How does a small protein grip a surface that mixes charged side chains with modest patches of hydrocarbon? This site on a phosphohydrolase from Cryobacterium sets alanines, threonines, an isoleucine and a phenylalanine among acidic and basic residues, across helices and loops. A binder has to cover the nonpolar parts while leaving the polar groups with either partners or water.

The target sequence is: MTVTTADAYVARAKAIATTAHEGQFDKLGAAYIDHPRRVAERLNDPLEQATAWLHDVLEDSDFTRHDLLEAGIPGGVVAAVSVLTRTDAVSDADYYAGIRANPIALAVKRADIADNLEPWRVEQLDVSVQERLAAKYAAALEALS

Our starting design is a minibinder of 74 residues: SLPARVRELERELAKGPSAETALKLLNEILKLVLALRKEAKQNGDDASEAGYSKAIAKVITTWAANVIIYEAQQ

All the structures and binding outcomes here come from computation, not measurement.

The binder meets the target through its second and third helices. Helix 2 lies against target T19, E22, D62, F63 and D67, while helix 3 crosses the target helix that carries A11 through T19 and also reaches target E70 and A71. Each variant is made from, and compared with, the best design so far, which we call the baseline.

What happens to binding in the T61I variant? It is predicted to go up. On binder helix 3, threonine only grazes target R12 and A71, whereas isoleucine rests against both. It keeps threonine's branched shape but trades the hydroxyl for more hydrocarbon, which probably suits the alanine methyl and the aliphatic stem of the arginine. T61I joins the baseline.

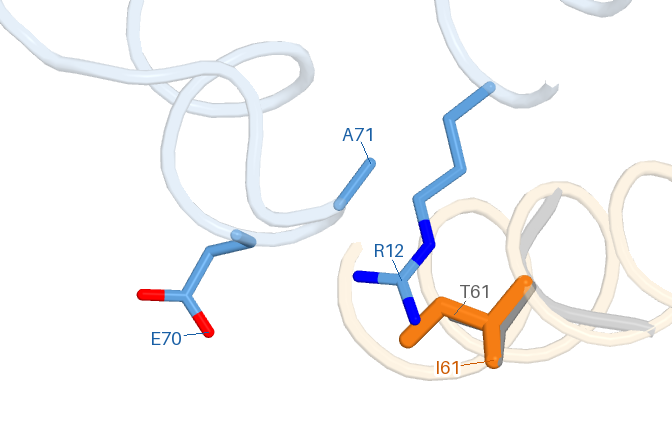
T61I beside target R12, E70 and A71, with the old side chain in gray, the new one in orange and target residues in blue. Only one of the repeated predictions is pictured each time, with dashes for its possible hydrogen bonds; some don't hold up in repeat predictions, and the text doesn't count them.

Does L30E make the binder stick better? No, predicted binding is far worse. L30, on binder helix 2, lies against target T19 and F63. The variant cannot be placed reliably on the target, so we have no new contacts to read. A likely cause is the cost of stripping water from a carboxylate to set it beside an aromatic ring.

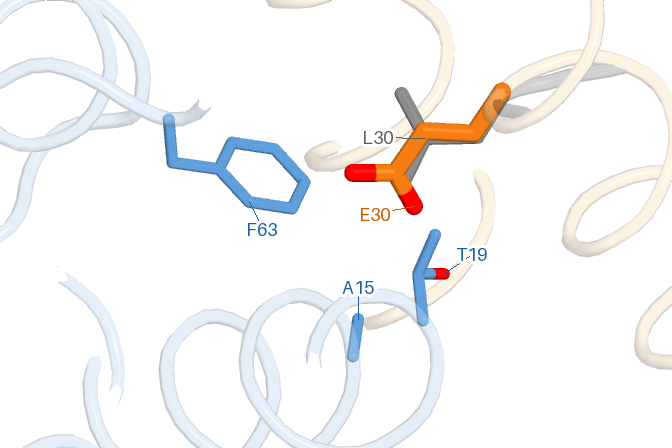
L30E laid onto the earlier design's pose, with target A15, T19 and F63.

Does L34I sacrifice binding strength? Yes, the prediction is for weaker binding. Leucine and isoleucine at this helix 2 position both touch target F63, so the contacts do not explain the loss. Branching closer to the backbone may fit the ring, or the helix itself, less comfortably. Leucine stays.

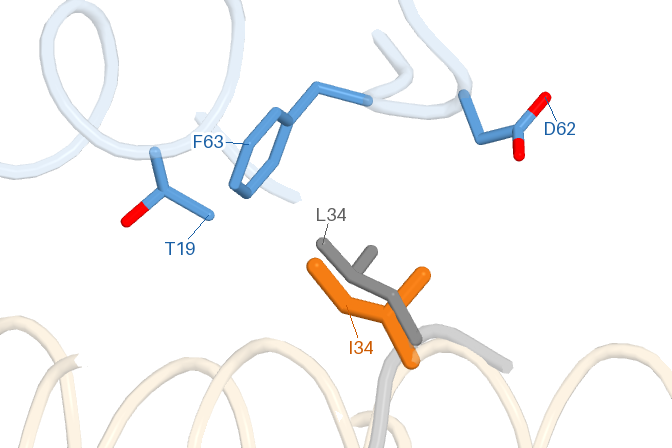
L34I near target T19, D62 and F63.

Does A57L improve recognition of the target? No, modelled recognition becomes far worse. On binder helix 3, alanine sits against target E70. Leucine meets target A71 instead, and binder I61, a helical turn away, loses its hold on target R12 and A71. This suggests that leucine competes for a surface its neighbour already uses.

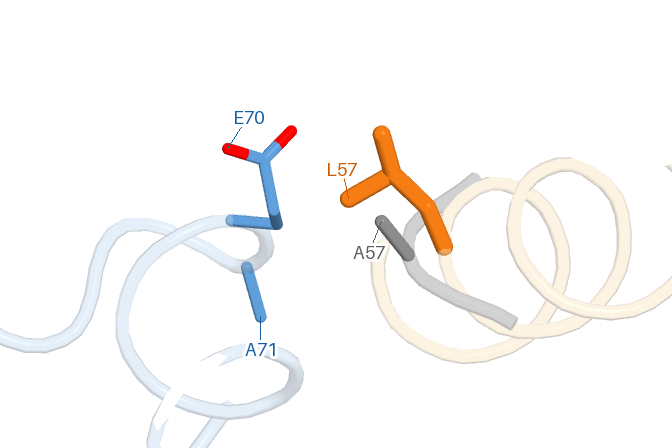
A57L with target E70 and A71.

How would you characterise the impact of L34K on the bound state? The complex is predicted to be destabilised. Lysine gives up leucine's contact with target F63 and forms a salt bridge to target D62. Along the same binder helix, N27 loses its hydrogen bond to target T19, L30 leaves target F63, and R37 loses its hydrogen bond to the target D62 backbone. The new charge pair apparently cannot pay for unsettling helix 2.

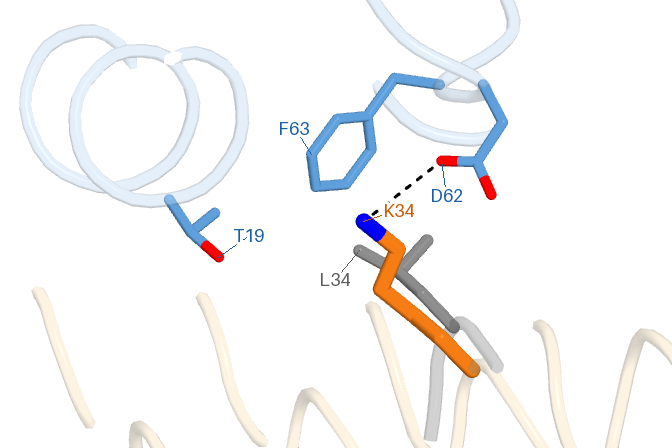
L34K near target T19, D62 and F63.

What happens to binding with R37D? It likely falls a long way. From binder helix 2, arginine donates a hydrogen bond to the backbone of target D62 and pairs with target D67. With aspartate, no dependable bound arrangement emerges. The short, negative side chain can do neither job, and the nearby acids would presumably repel it.

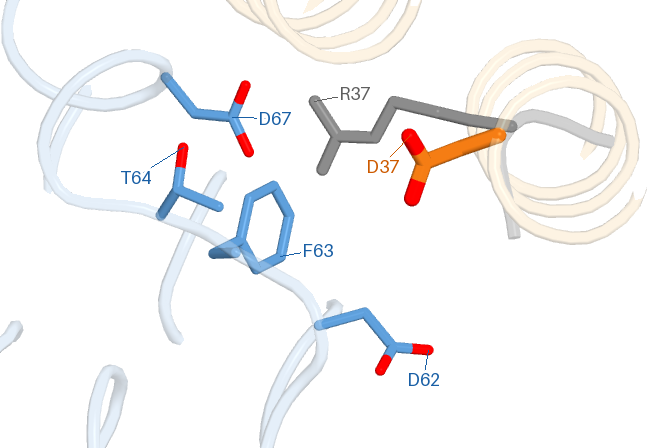
R37D laid onto the earlier design's pose, with target D62, F63, T64 and D67.

In your view, does A64G help the binder stick? Yes, it improves predicted binding. The alanine on binder helix 3 presses against target A11 and R12, while glycine only brushes them, and binder I68 gains a contact with target D7. Glycine usually costs a helix some stability, but removing the methyl may let this stretch settle differently on the target. The baseline now carries T61I and A64G.

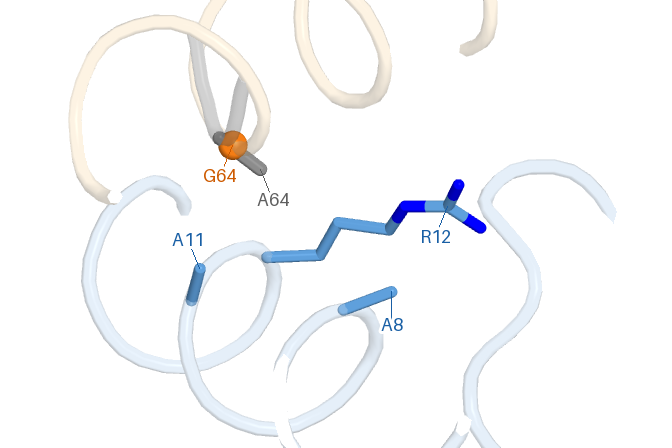
A64G opposite target A8, A11 and R12.

Does W63H cost binding strength? Yes, computed strength drops. Tryptophan on binder helix 3 covers target A15, T18 and T19, but histidine finds no lasting partner. Binder L30 also leaves target F63, and binder I61 exchanges its packing against target R12 for a backbone hydrogen bond to it. The polar ring may prefer water to this patch, and the mutation is set aside.

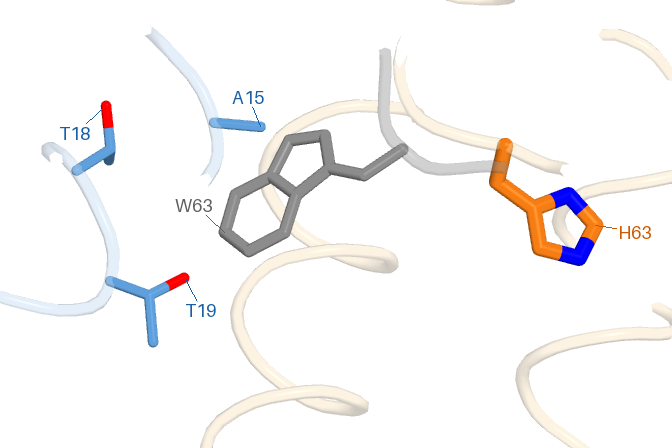
W63H with target A15, T18 and T19.

Does I60V confer better recognition? No, predicted recognition is about the same. Valine is shorter by a carbon, yet from binder helix 3 it still reaches target R12, I16 and A71, and binder I56 picks up a contact with target F63. Either branched hydrocarbon seems to serve, and the baseline keeps isoleucine.

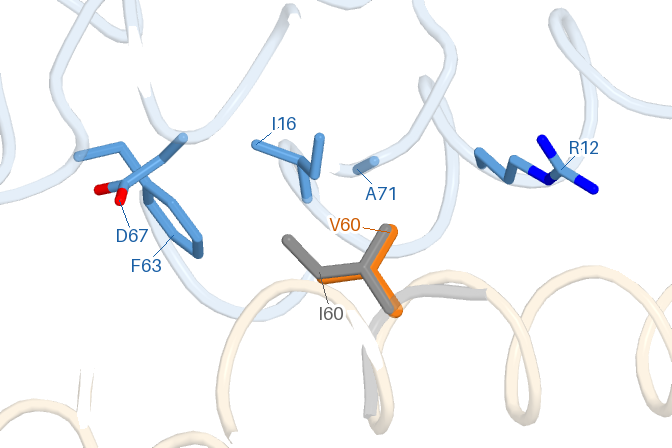
I60V among target R12, I16, F63, D67 and A71.

What does W63F do to the bound state? It is predicted to stabilise it greatly. Phenylalanine keeps tryptophan's contacts with target A15 and T18 and lets go of target T19, while binder I60 now reaches the target's own F63. Perhaps a less bulky side chain that still covers target A15 allows its neighbours to fit more closely. W63F joins T61I and A64G in the baseline, so both chains now have an F63.

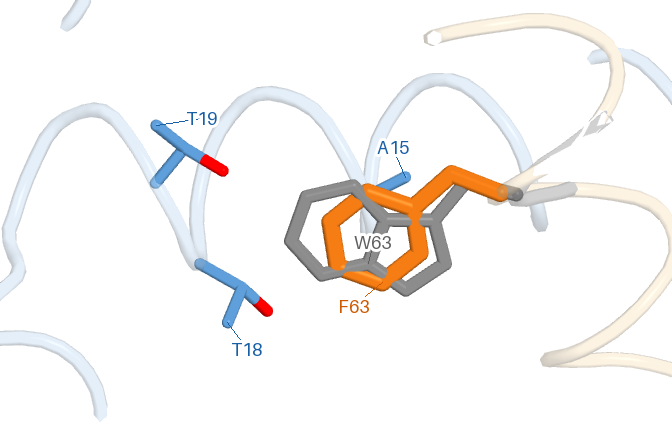
W63F with target A15, T18 and T19.

What happens to binding if G64A puts the methyl back? It likely stays put. Glycine skims target A11, R12 and A15, and alanine makes firmer contact with A11 and R12, but binder I60 loses target F63 and binder I61 loses target A71. These changes may cancel. Glycine stays, although the advantage it shows beside binder W63 is not evident beside phenylalanine: the value of a mutation can depend on its neighbours.

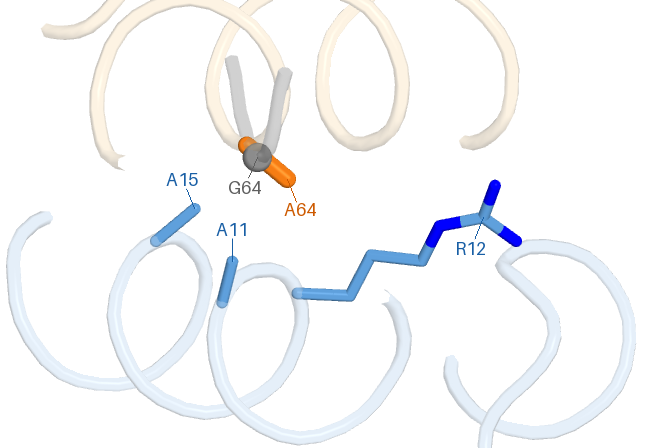
G64A opposite target A11, R12 and A15.

Would you expect K38R to make the binder stick better? In the prediction, binding stays roughly where it is. Both lysine and arginine at this helix 2 position form a salt bridge with target D62. The positive charge is preserved, and arginine's broader head group seems to add nothing, so lysine remains.

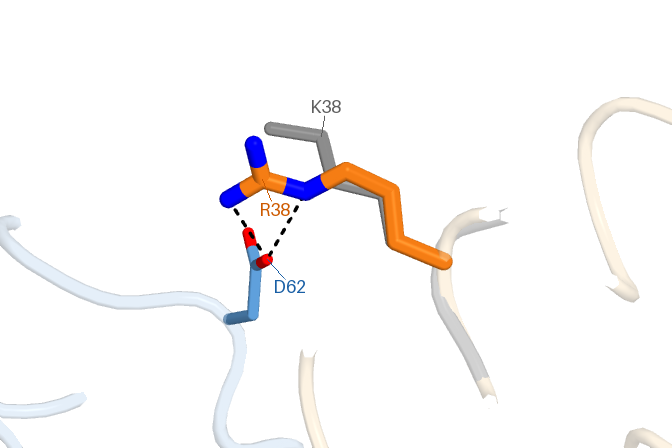
K38R beside target D62.

Does A57Y sacrifice binding strength? No, modelled strength is preserved. Tyrosine keeps alanine's contact with target E70 and adds target D67. Compare leucine, which moves onto target A71 as binder I61 comes off it. Since the larger tyrosine is tolerated, where the bulk goes probably matters more than how much there is. With no clear gain, the baseline keeps alanine.

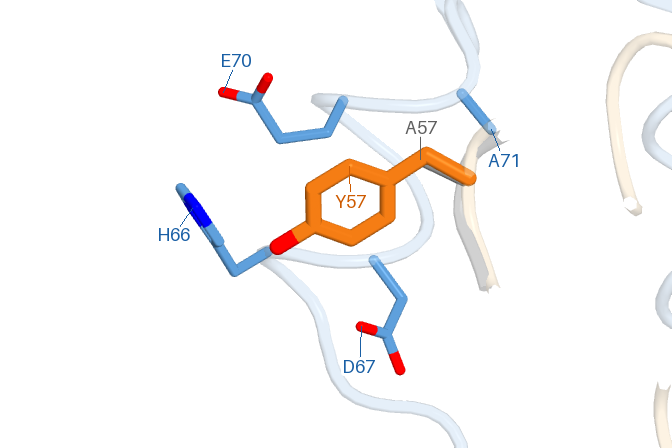
A57Y with target H66, D67, E70 and A71.

Does F63T in the binder improve recognition? No, computed recognition is essentially unaffected. Threonine loses phenylalanine's contact with target T18 but still lies against target A15. An aromatic ring therefore looks dispensable. One reading of the series is that this position should touch target A15, which histidine fails to do steadily, without the bulk of tryptophan. Phenylalanine is retained.

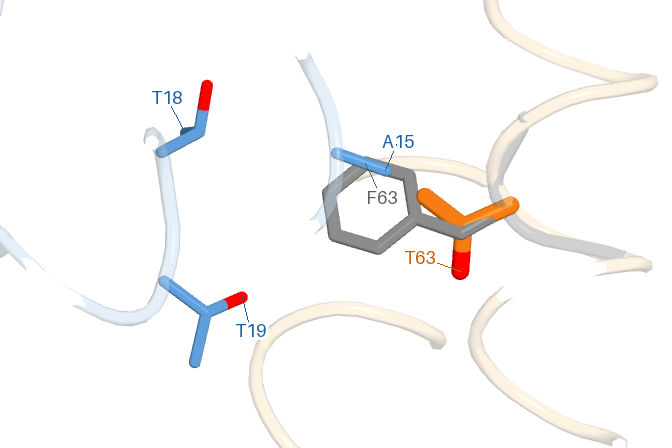
Binder F63T with target A15, T18 and T19.

How does G64F affect the bound state? It is predicted to destabilise it severely. Where glycine makes only glancing contact, phenylalanine lies against target A8, A11 and R12. Meanwhile binder I60 loses target R12, and binder I61 loses target R12 and A71. The ring probably acts as a wedge between the helices, making its own contacts at the isoleucines' expense.

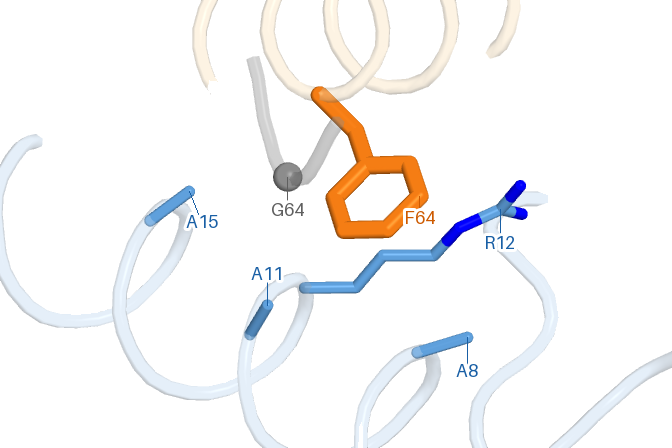
G64F opposite target A8, A11, R12 and A15.

What happens to binding in the G51A variant? It likely changes little. Neither glycine nor alanine at this helix 3 position keeps in touch with the target. Alanine generally favors a helix more than glycine does, but no benefit shows here, and the baseline is unchanged.

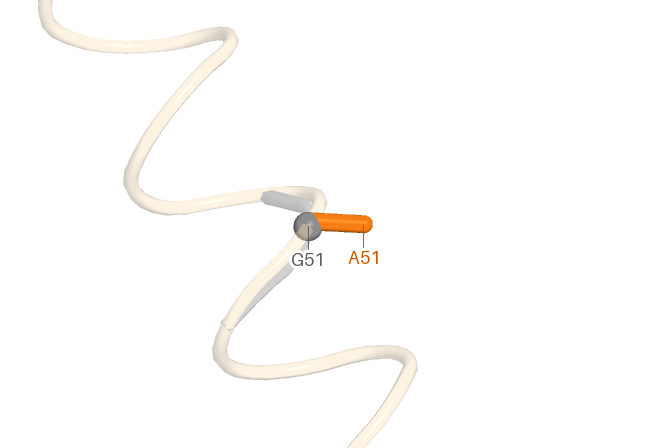
G51A, with no target residue close enough to be drawn.

The best design overall carries T61I, W63F and A64G. Its interface is modelled with confidence, and it is predicted to bind far better than the starting design.

Its sequence is: SLPARVRELERELAKGPSAETALKLLNEILKLVLALRKEAKQNGDDASEAGYSKAIAKVIITFGANVIIYEAQQ

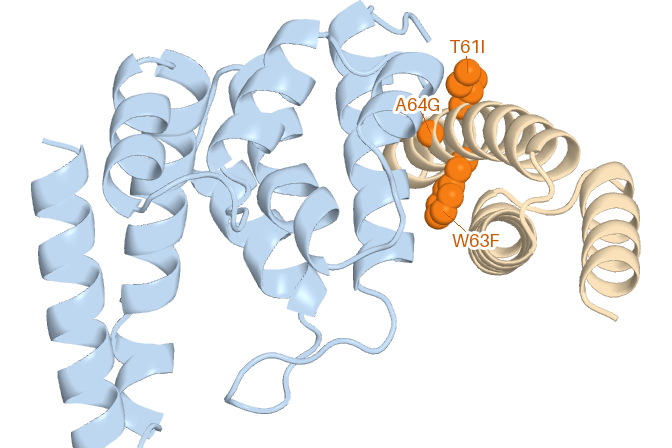
The whole final complex, with the target in pale blue, the binder in pale orange and the side chains that differ from the start as orange spheres.

So what does this target want from a binder? On helix 2, the predictions favor leucines at 30 and 34 against target F63, and arginine at 37 facing target D62 and D67. Either lysine or arginine at binder 38 pairs with target D62. Binder N27 and K31 supply polar contacts around target E22, though no variant tests them.

On helix 3, the predictions favor isoleucine at 61 and isoleucine or valine at 60, lying against target R12 and A71. Binder position 63 does best with phenylalanine or threonine over target A15, and binder 64 should stay small, as glycine or, beside phenylalanine, alanine. Binder 57 accepts alanine or tyrosine against target E70. Further along, and also untested, binder V67 and I68 cover target A11 while binder E71 pairs with target K14.

The predictions disfavor an acid at binder 30 or 37, lysine or isoleucine at 34, leucine at 57, histidine or tryptophan at 63, and a large ring at 64. Be especially wary of a side chain that gains a contact of its own while lifting its neighbours off the target.